The target was a type II toxin-antitoxin system mRNA interferase toxin of the RelE/StbE family.

Target sequence: MKKKYIFSLTKNAEKQLADLEKDIRKRILKKLHFFQRQEDPLSSAKPLSHINAYRFRVGDYRIIVAKKDSNQLVILIVLKIGHRRDVYENFN

Starting nanobody, numbered sequentially along the chain: EVQLVESGGGLVQPGRSLTLSCAASGFPILFLKMGWYRQAPGKQRELVAAITNTYTKYADSVKGRFTISRDNAKNSIYLQMNSLRPEDTALYYCAASYYPPGPDYWGQGTQVTVSS

Modelled complex:
């Protein structure tokens, strides 16, 4: 049975995107669209089990999501977007 | 490549309403900042309204009269324009961006004329 996946940008993630250079923003958003279209987008992510989240990678950038599962839809809530050196600093 | 097609413009009397539509293709509007801009003859193009997943924003001149909305399933945004005034007369453009600063993409525009 196939579930539909969608990404949902949080306000924090929108702010973090706005702080990136335009070409990087464009590349990240295009890659999120690509992942969303896959049959199982989470197969491209690494689990971060200590915080109940998943990490996607786009070049030197990391995208941290939480999964919200429902009947026919999986929502991947984008919590953080940032450079690999910065993205882990403020995990709670 | 994002393509944007506006529709719904026309000639209306002051105090009446119009709804503009913008159909996007080539990329999901879910991932974009979308907006309506307008340009009257001899004036600079100005923001009318913008929408993201998390907020809307309006020019002061249209607050309370205009409402931006979106339908992710139809990949479209709308502008409901109520209580139209002659100063709302302009060419209205749909715009999209990969977030600020934008816009990166523009439609061809749809004319709104408010005249007695």
């Amino acid at each position: 049975m196939k579930k539909k996946y969608i990404f949902s940008l949080t306000k924090n993630a929108e702010k973090q995107l706005a702080d990136l250079e335009k070409d990087i923003r464009k590349r990240i958003l295009k890659k999120l669209h690509f992942f969303q279209r896959q049959e199982d987008p989470l197969s491209s992510a690494k689990p971060l089990s200590h915080i109940n989240a998943y990490r996607f990678r786009v070049g030197d950038y990391r995208i941290i999501v939480a999964k919200k599962d429902s009947n026919q839809l999986v929502i991947l809530i984008v919590l953080k977007i940032g450079h690999r050196r910065d993205v882990y600093e403020n995990f709670n | 490549e994002v393509q944007l097609v506006e529709s719904g413009g026309g000639l209306v009397q002051p105090g009446r309403s119009l709804t503009l539509s913008c159909a996007a293709s080539g990329f999901p509007i879910l991932f974009l900042k979308m907006g309506w801009y307008r340009q009257a003859p001899g004036k600079q193009r100005e923001l009318v309204a913008a929408i993201t997943n998390t907020y809307t924003k309006y020019a002061d001149s249209v607050k309370g009269r205009f409402t931006i909305s979106r339908d992710n399933a139809k990949n479209s945004i709308y502008l409901q324009m109520n209580s139209l005034r002659p100063e709302d007369t302009a060419l209205y453009y749909c715009a999209a961006s990969y977030y600020p600063p934008g816009p990166d993409y523009w439609g061809q525009g749809t004319q709104v004329t408010v005249s007695s």

All structures and binding effects here were computed, and only experiments could confirm them.

Per the model, F27W probably impaired recognition of the target severely. In the starting design, F27 in the binder's CDR1 loop lay against L29, K30 and H33 on a target helix. With tryptophan, the binder could not be placed reliably, suggesting that the larger ring did not fit this patch.

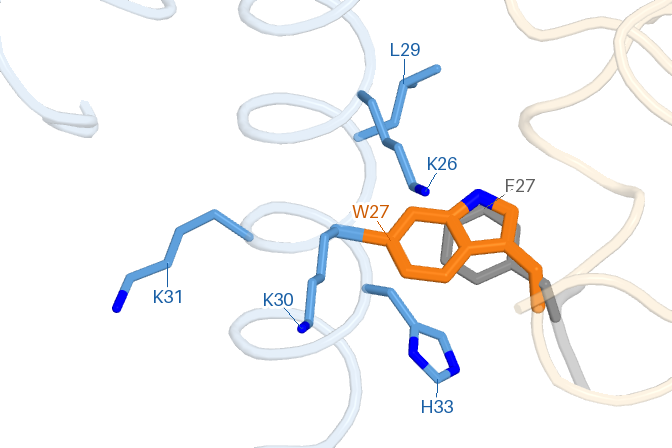
F27W beside target K26, L29, K30, K31 and H33, with the old side chain gray, the new one orange and target residues blue. Throughout, dashed lines are the polar contacts of just the one model drawn; the description keeps to bonds found in a majority of the models.

As I read the prediction, Y98D was a large loss for binding. Y98 in CDR3 had rested on target K26 and L29 while its backbone hydrogen-bonded to target R25. No dependable complex emerged with aspartate, whose charge might suit a lysine but whose short side chain probably could not replace the ring's packing.

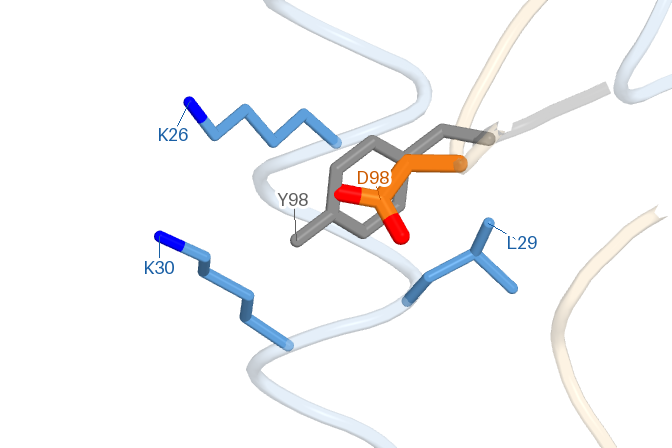
Y98D laid onto the earlier design's pose, with target K26, L29 and K30.

For T52H, the direction of predicted binding was sharply downward. T52 in CDR2 had hydrogen-bonded to target E14, and the histidine design had no clear binding position. Histidine can also donate a hydrogen bond, but its bulkier ring may not have fitted where threonine did.

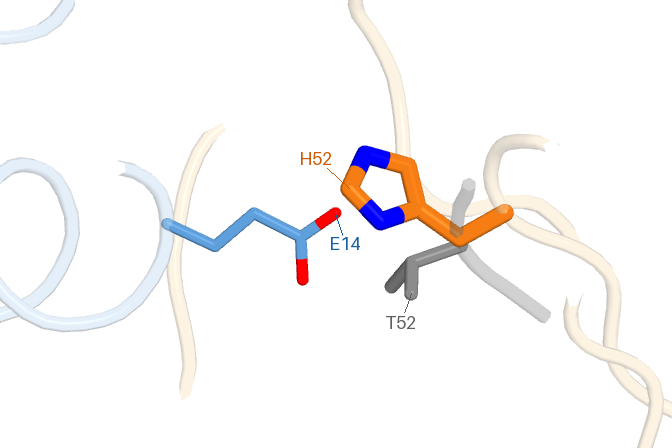
T52H beside target E14.

The short version for P101G was weaker expected binding. P101 in CDR3 had only grazed target R25, so direct contact did little to explain why the glycine design's placement was uncertain. Proline's rigidity may have helped shape the loop at this position.

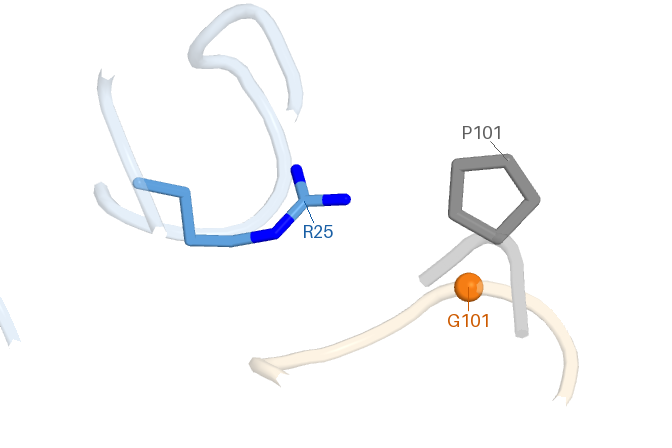
P101G beside target R25.

The computed outcome of D104Y for engagement of the target was a large loss. D104 in CDR3 had formed a salt bridge with target K22. Neutral tyrosine could not keep that charge pairing, which may be why no convincing interface was modelled.

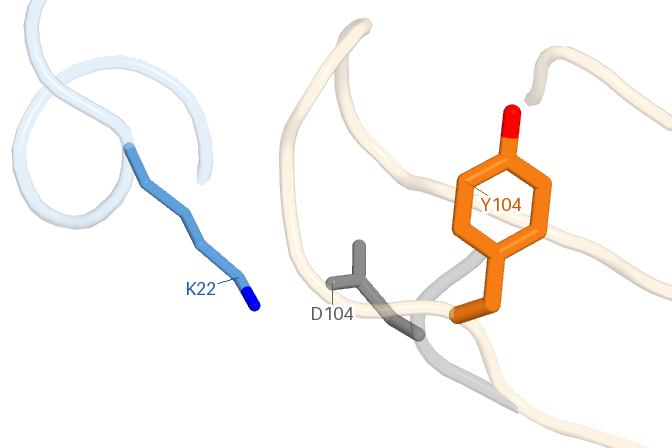
D104Y laid onto the earlier design's pose, with target K22.

According to the model, F27S probably weakened recognition greatly. Small, polar serine offered little to replace the ring's contact with target L29, K30 and H33, and the binder's position was unresolved. Shrinking this side chain appeared no more acceptable than enlarging it.

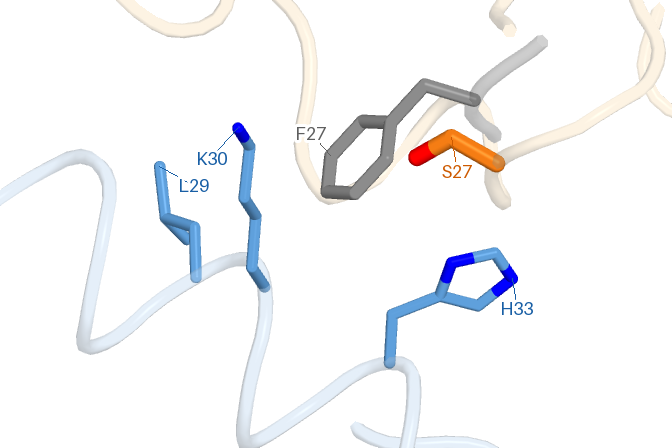
F27S beside target L29, K30 and H33.

I saw F27M/T52Y as a heavy loss for predicted binding. Flexible methionine replaced the ring on target L29, K30 and H33, while bulky tyrosine replaced a hydrogen-bond partner of target E14. No reliable contacts could be assigned afterward, and either substitution or both could have been responsible.

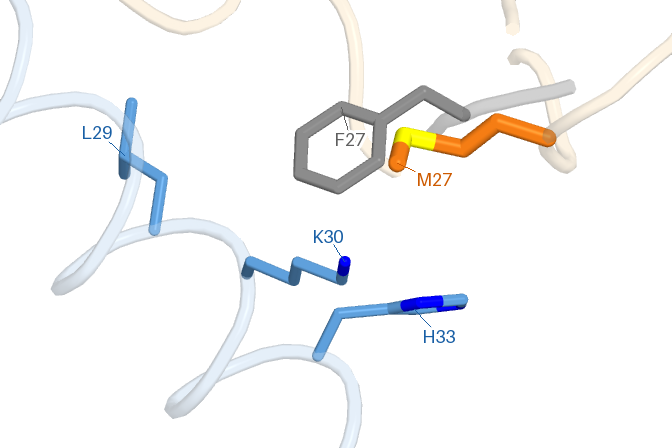
F27M beside target L29, K30 and H33.

In summary, F31I sent modelled binding steeply downward. F31 in CDR1 had nestled among target F7, L29, L32, H33 and Q36, where a strand met a helix. Isoleucine kept the position hydrophobic yet gave no trustworthy complex, so shape, perhaps its branching next to the backbone, seemed to matter.

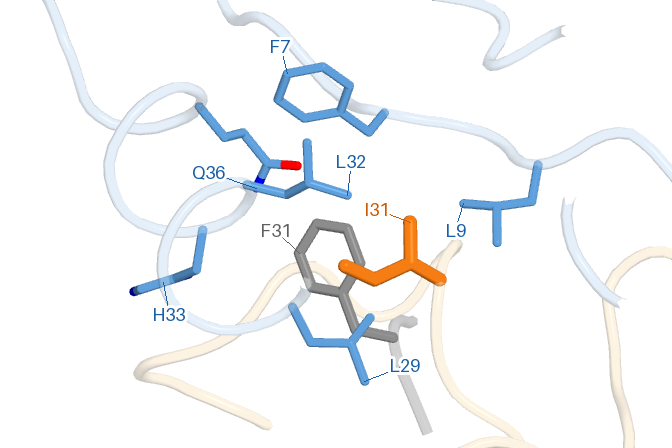
F31I among target F7, L9, L29, L32, H33 and Q36.

In short, N53R/Y98L was predicted to bind far worse. N53 in CDR2 had lightly brushed target S8, L9 and E14, and binder Y98 had covered target K26 and L29. The new design could not be positioned with confidence. Crowding by arginine and loss of the aromatic ring were both plausible causes.

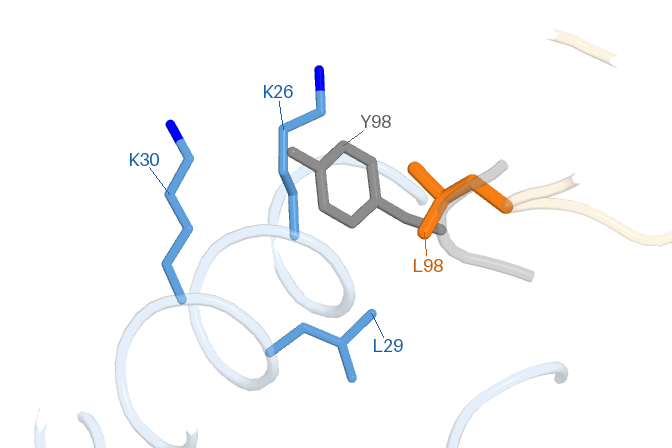
Y98L beside target K26, L29 and K30.

The outcome of F31L for predicted engagement was a large improvement over the starting design. Leucine kept contact with target L32 and H33, gave up F7, L29 and Q36, and reached L9. Nearby, binder L30 gained packing against target I6, and binder N53 gained hydrogen bonds to target S8 and the backbone of L9. Leucine is smaller than phenylalanine and branches farther out than isoleucine, which may have let both loops settle against the target strand. This became the best design so far, and F31L was carried forward.

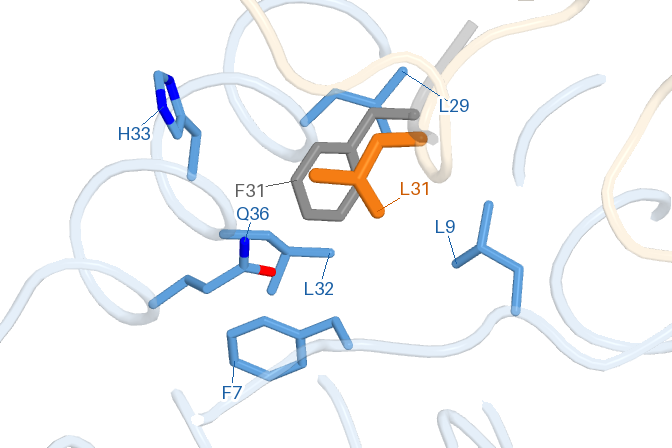
F31L among target F7, L9, L29, L32, H33 and Q36.

Per the model, adding Y55S probably left recognition about the same. Y55 in CDR2 had only skimmed target E14, and serine made no consistent contact, so the ring apparently contributed little. The best design so far remained the one with F31L alone.

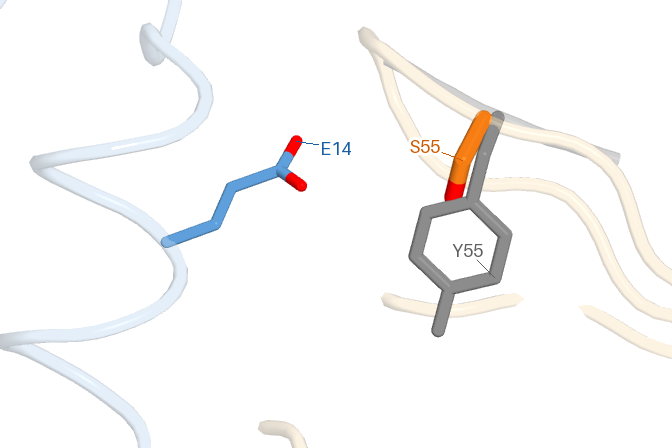
Y55S beside target E14.

By my reading of the prediction, N53Y was a major loss for binding. In the best design so far, N53 hydrogen-bonded to target S8 and the L9 backbone, and through its own backbone to target E14. Tyrosine left the binding arrangement in doubt, probably because its large ring could not mimic a compact amide against the strand.

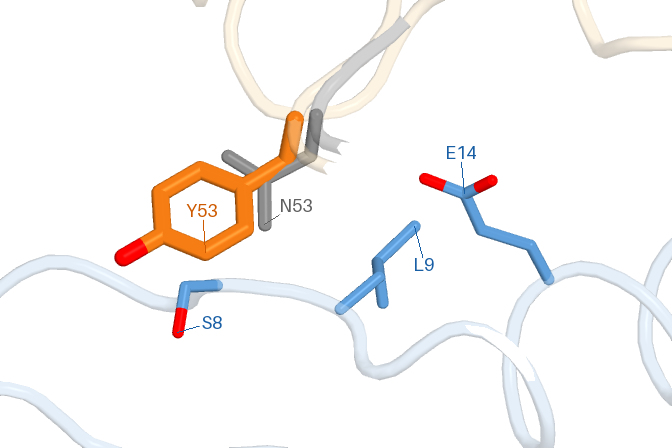
N53Y beside target S8, L9 and E14.

For N53S/Y98D, computed binding moved far downward. The pair shortened the side chain facing target S8 and L9 and removed the ring lying on target K26 and L29, leaving no well-defined complex. Y98D had already been damaging alone in the starting design, so serine's share could not be judged.

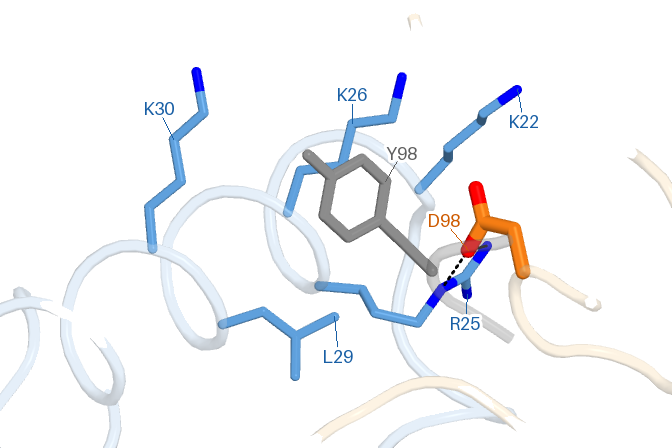
Y98D beside target K22, R25, K26, L29 and K30.

The short version for F27L was much worse predicted binding. The packing against target L29, K30 and H33 gave way to an uncertain placement. Although leucine had suited binder position 31, hydrophobicity seemed insufficient here without phenylalanine's flat face.

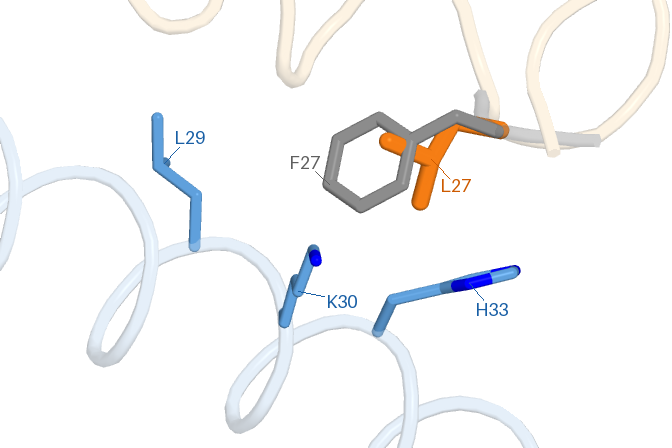
F27L beside target L29, K30 and H33.

The modelled outcome of L30N/Y55S for engagement was an improvement. N30 in CDR1 kept leucine's contact with target I6 and added hydrogen bonds to target Q36 and the backbone of F7, while binder S55 again had no steady partner. Binder L31 lost its contact with target L9, and binder Y99 its hydrogen bond to target E14. Since Y55S alone had changed little, the gain probably came from asparagine's amide, which can both donate and accept hydrogen bonds. Both substitutions joined F31L in the best design so far.

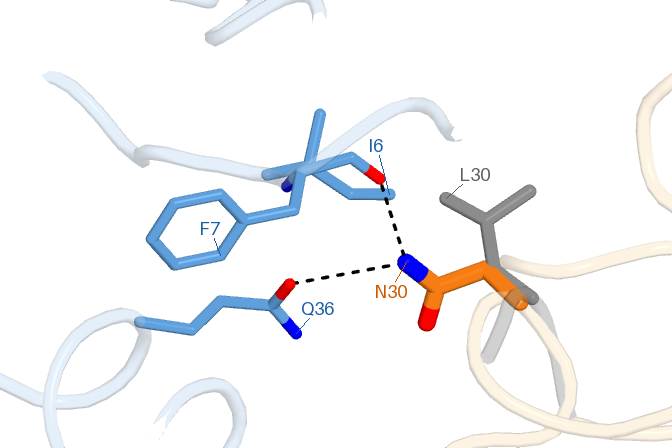
L30N beside target I6, F7 and Q36.

The model indicated that T52A probably impaired recognition. Lacking a hydroxyl, alanine lost the hydrogen bond to target E14 and scarcely reached it. Binder T54 also lost its packing against target K11 and E14 and its backbone hydrogen bond to E14. Binder Y99 regained its bond to that glutamate, apparently without making up the difference, and the substitution was dropped.

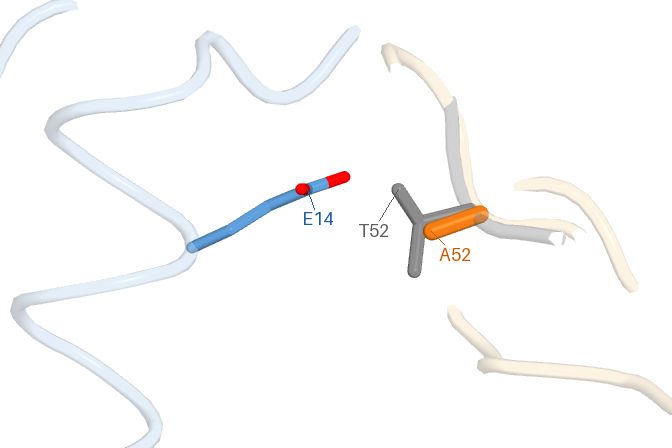
T52A beside target E14.

The way I saw it, F27I was a large loss for expected binding. Where phenylalanine had spanned target L29, K30 and H33, isoleucine made only glancing contact with H33. This reinforced the inference that the patch favored a ring of phenylalanine's size, and F27 stayed.

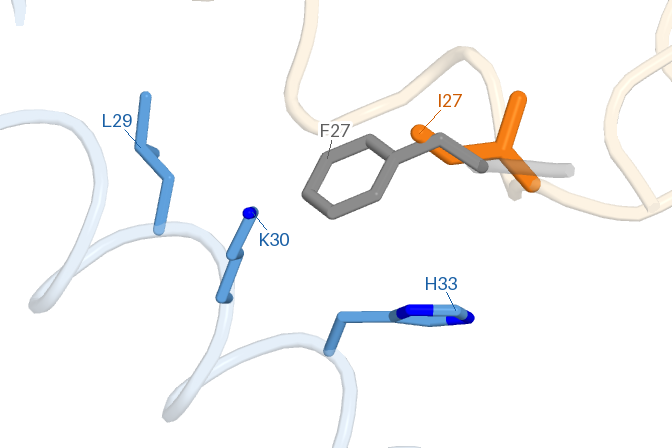
F27I beside target L29, K30 and H33.

For P100G, the direction of predicted binding was upward. P100 in CDR3 had leaned on target A18 and made a backbone hydrogen bond to target R25, whereas glycine only brushed R25. The contacts did not explain the gain, though a freer backbone may have relieved strain in the loop. The substitution was kept.

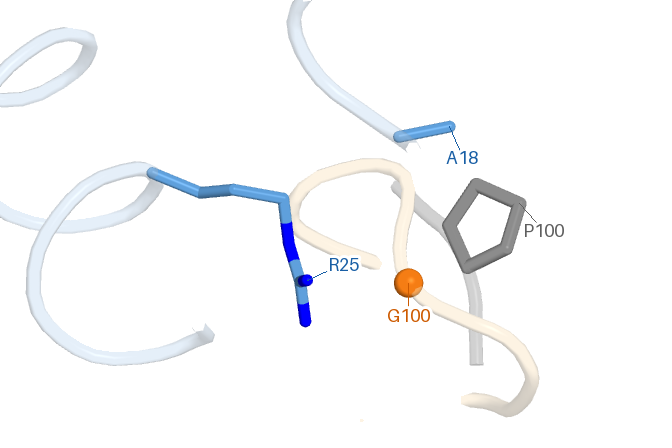
P100G beside target A18 and R25.

The best design overall carried L30N/F31L/Y55S/P100G. Its interface was modelled with confidence, and it was predicted to bind far better than the start.

Final sequence: EVQLVESGGGLVQPGRSLTLSCAASGFPINLLKMGWYRQAPGKQRELVAAITNTSTKYADSVKGRFTISRDNAKNSIYLQMNSLRPEDTALYYCAASYYGPGPDYWGQGTQVTVSS

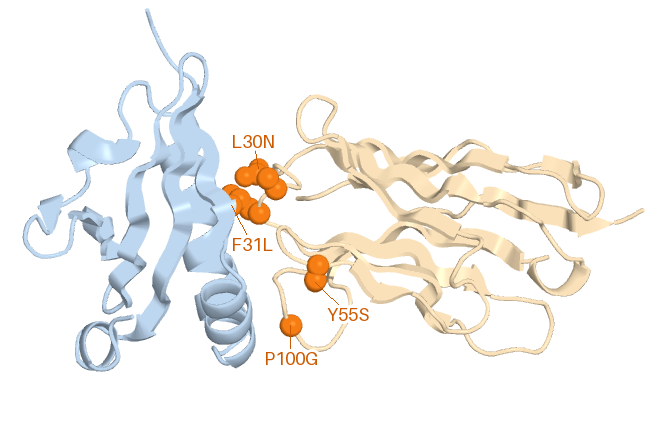
The final complex, with the target pale blue, the binder pale orange and the side chains that differ from the start as orange spheres.

Against this target, the predictions favored a CDR1 with closely matched shapes: phenylalanine at 27 across target L29, K30 and H33, supported by binder P28 on H33, and leucine at 31 against target L32 and H33. Asparagine at 30 added hydrogen bonds to target Q36 and the F7 backbone. In CDR2 they favored compact polar side chains, with T52 and T54 bonding to target E14 and binder N53 to the target strand at S8 and L9.

In CDR3, the favored design set aromatic Y98 on target K26 and L29, aromatic Y99 on target L9, E14 and L17, and acidic D104 opposite target K22. Glycine was preferred at binder position 100 but proline at 101, while 55 accepted tyrosine or serine. The predictions argued against replacing F27, putting isoleucine at 31, adding bulk at 52 or 53, or giving up the hydroxyl at 52, the ring at 98 or the negative charge at 104.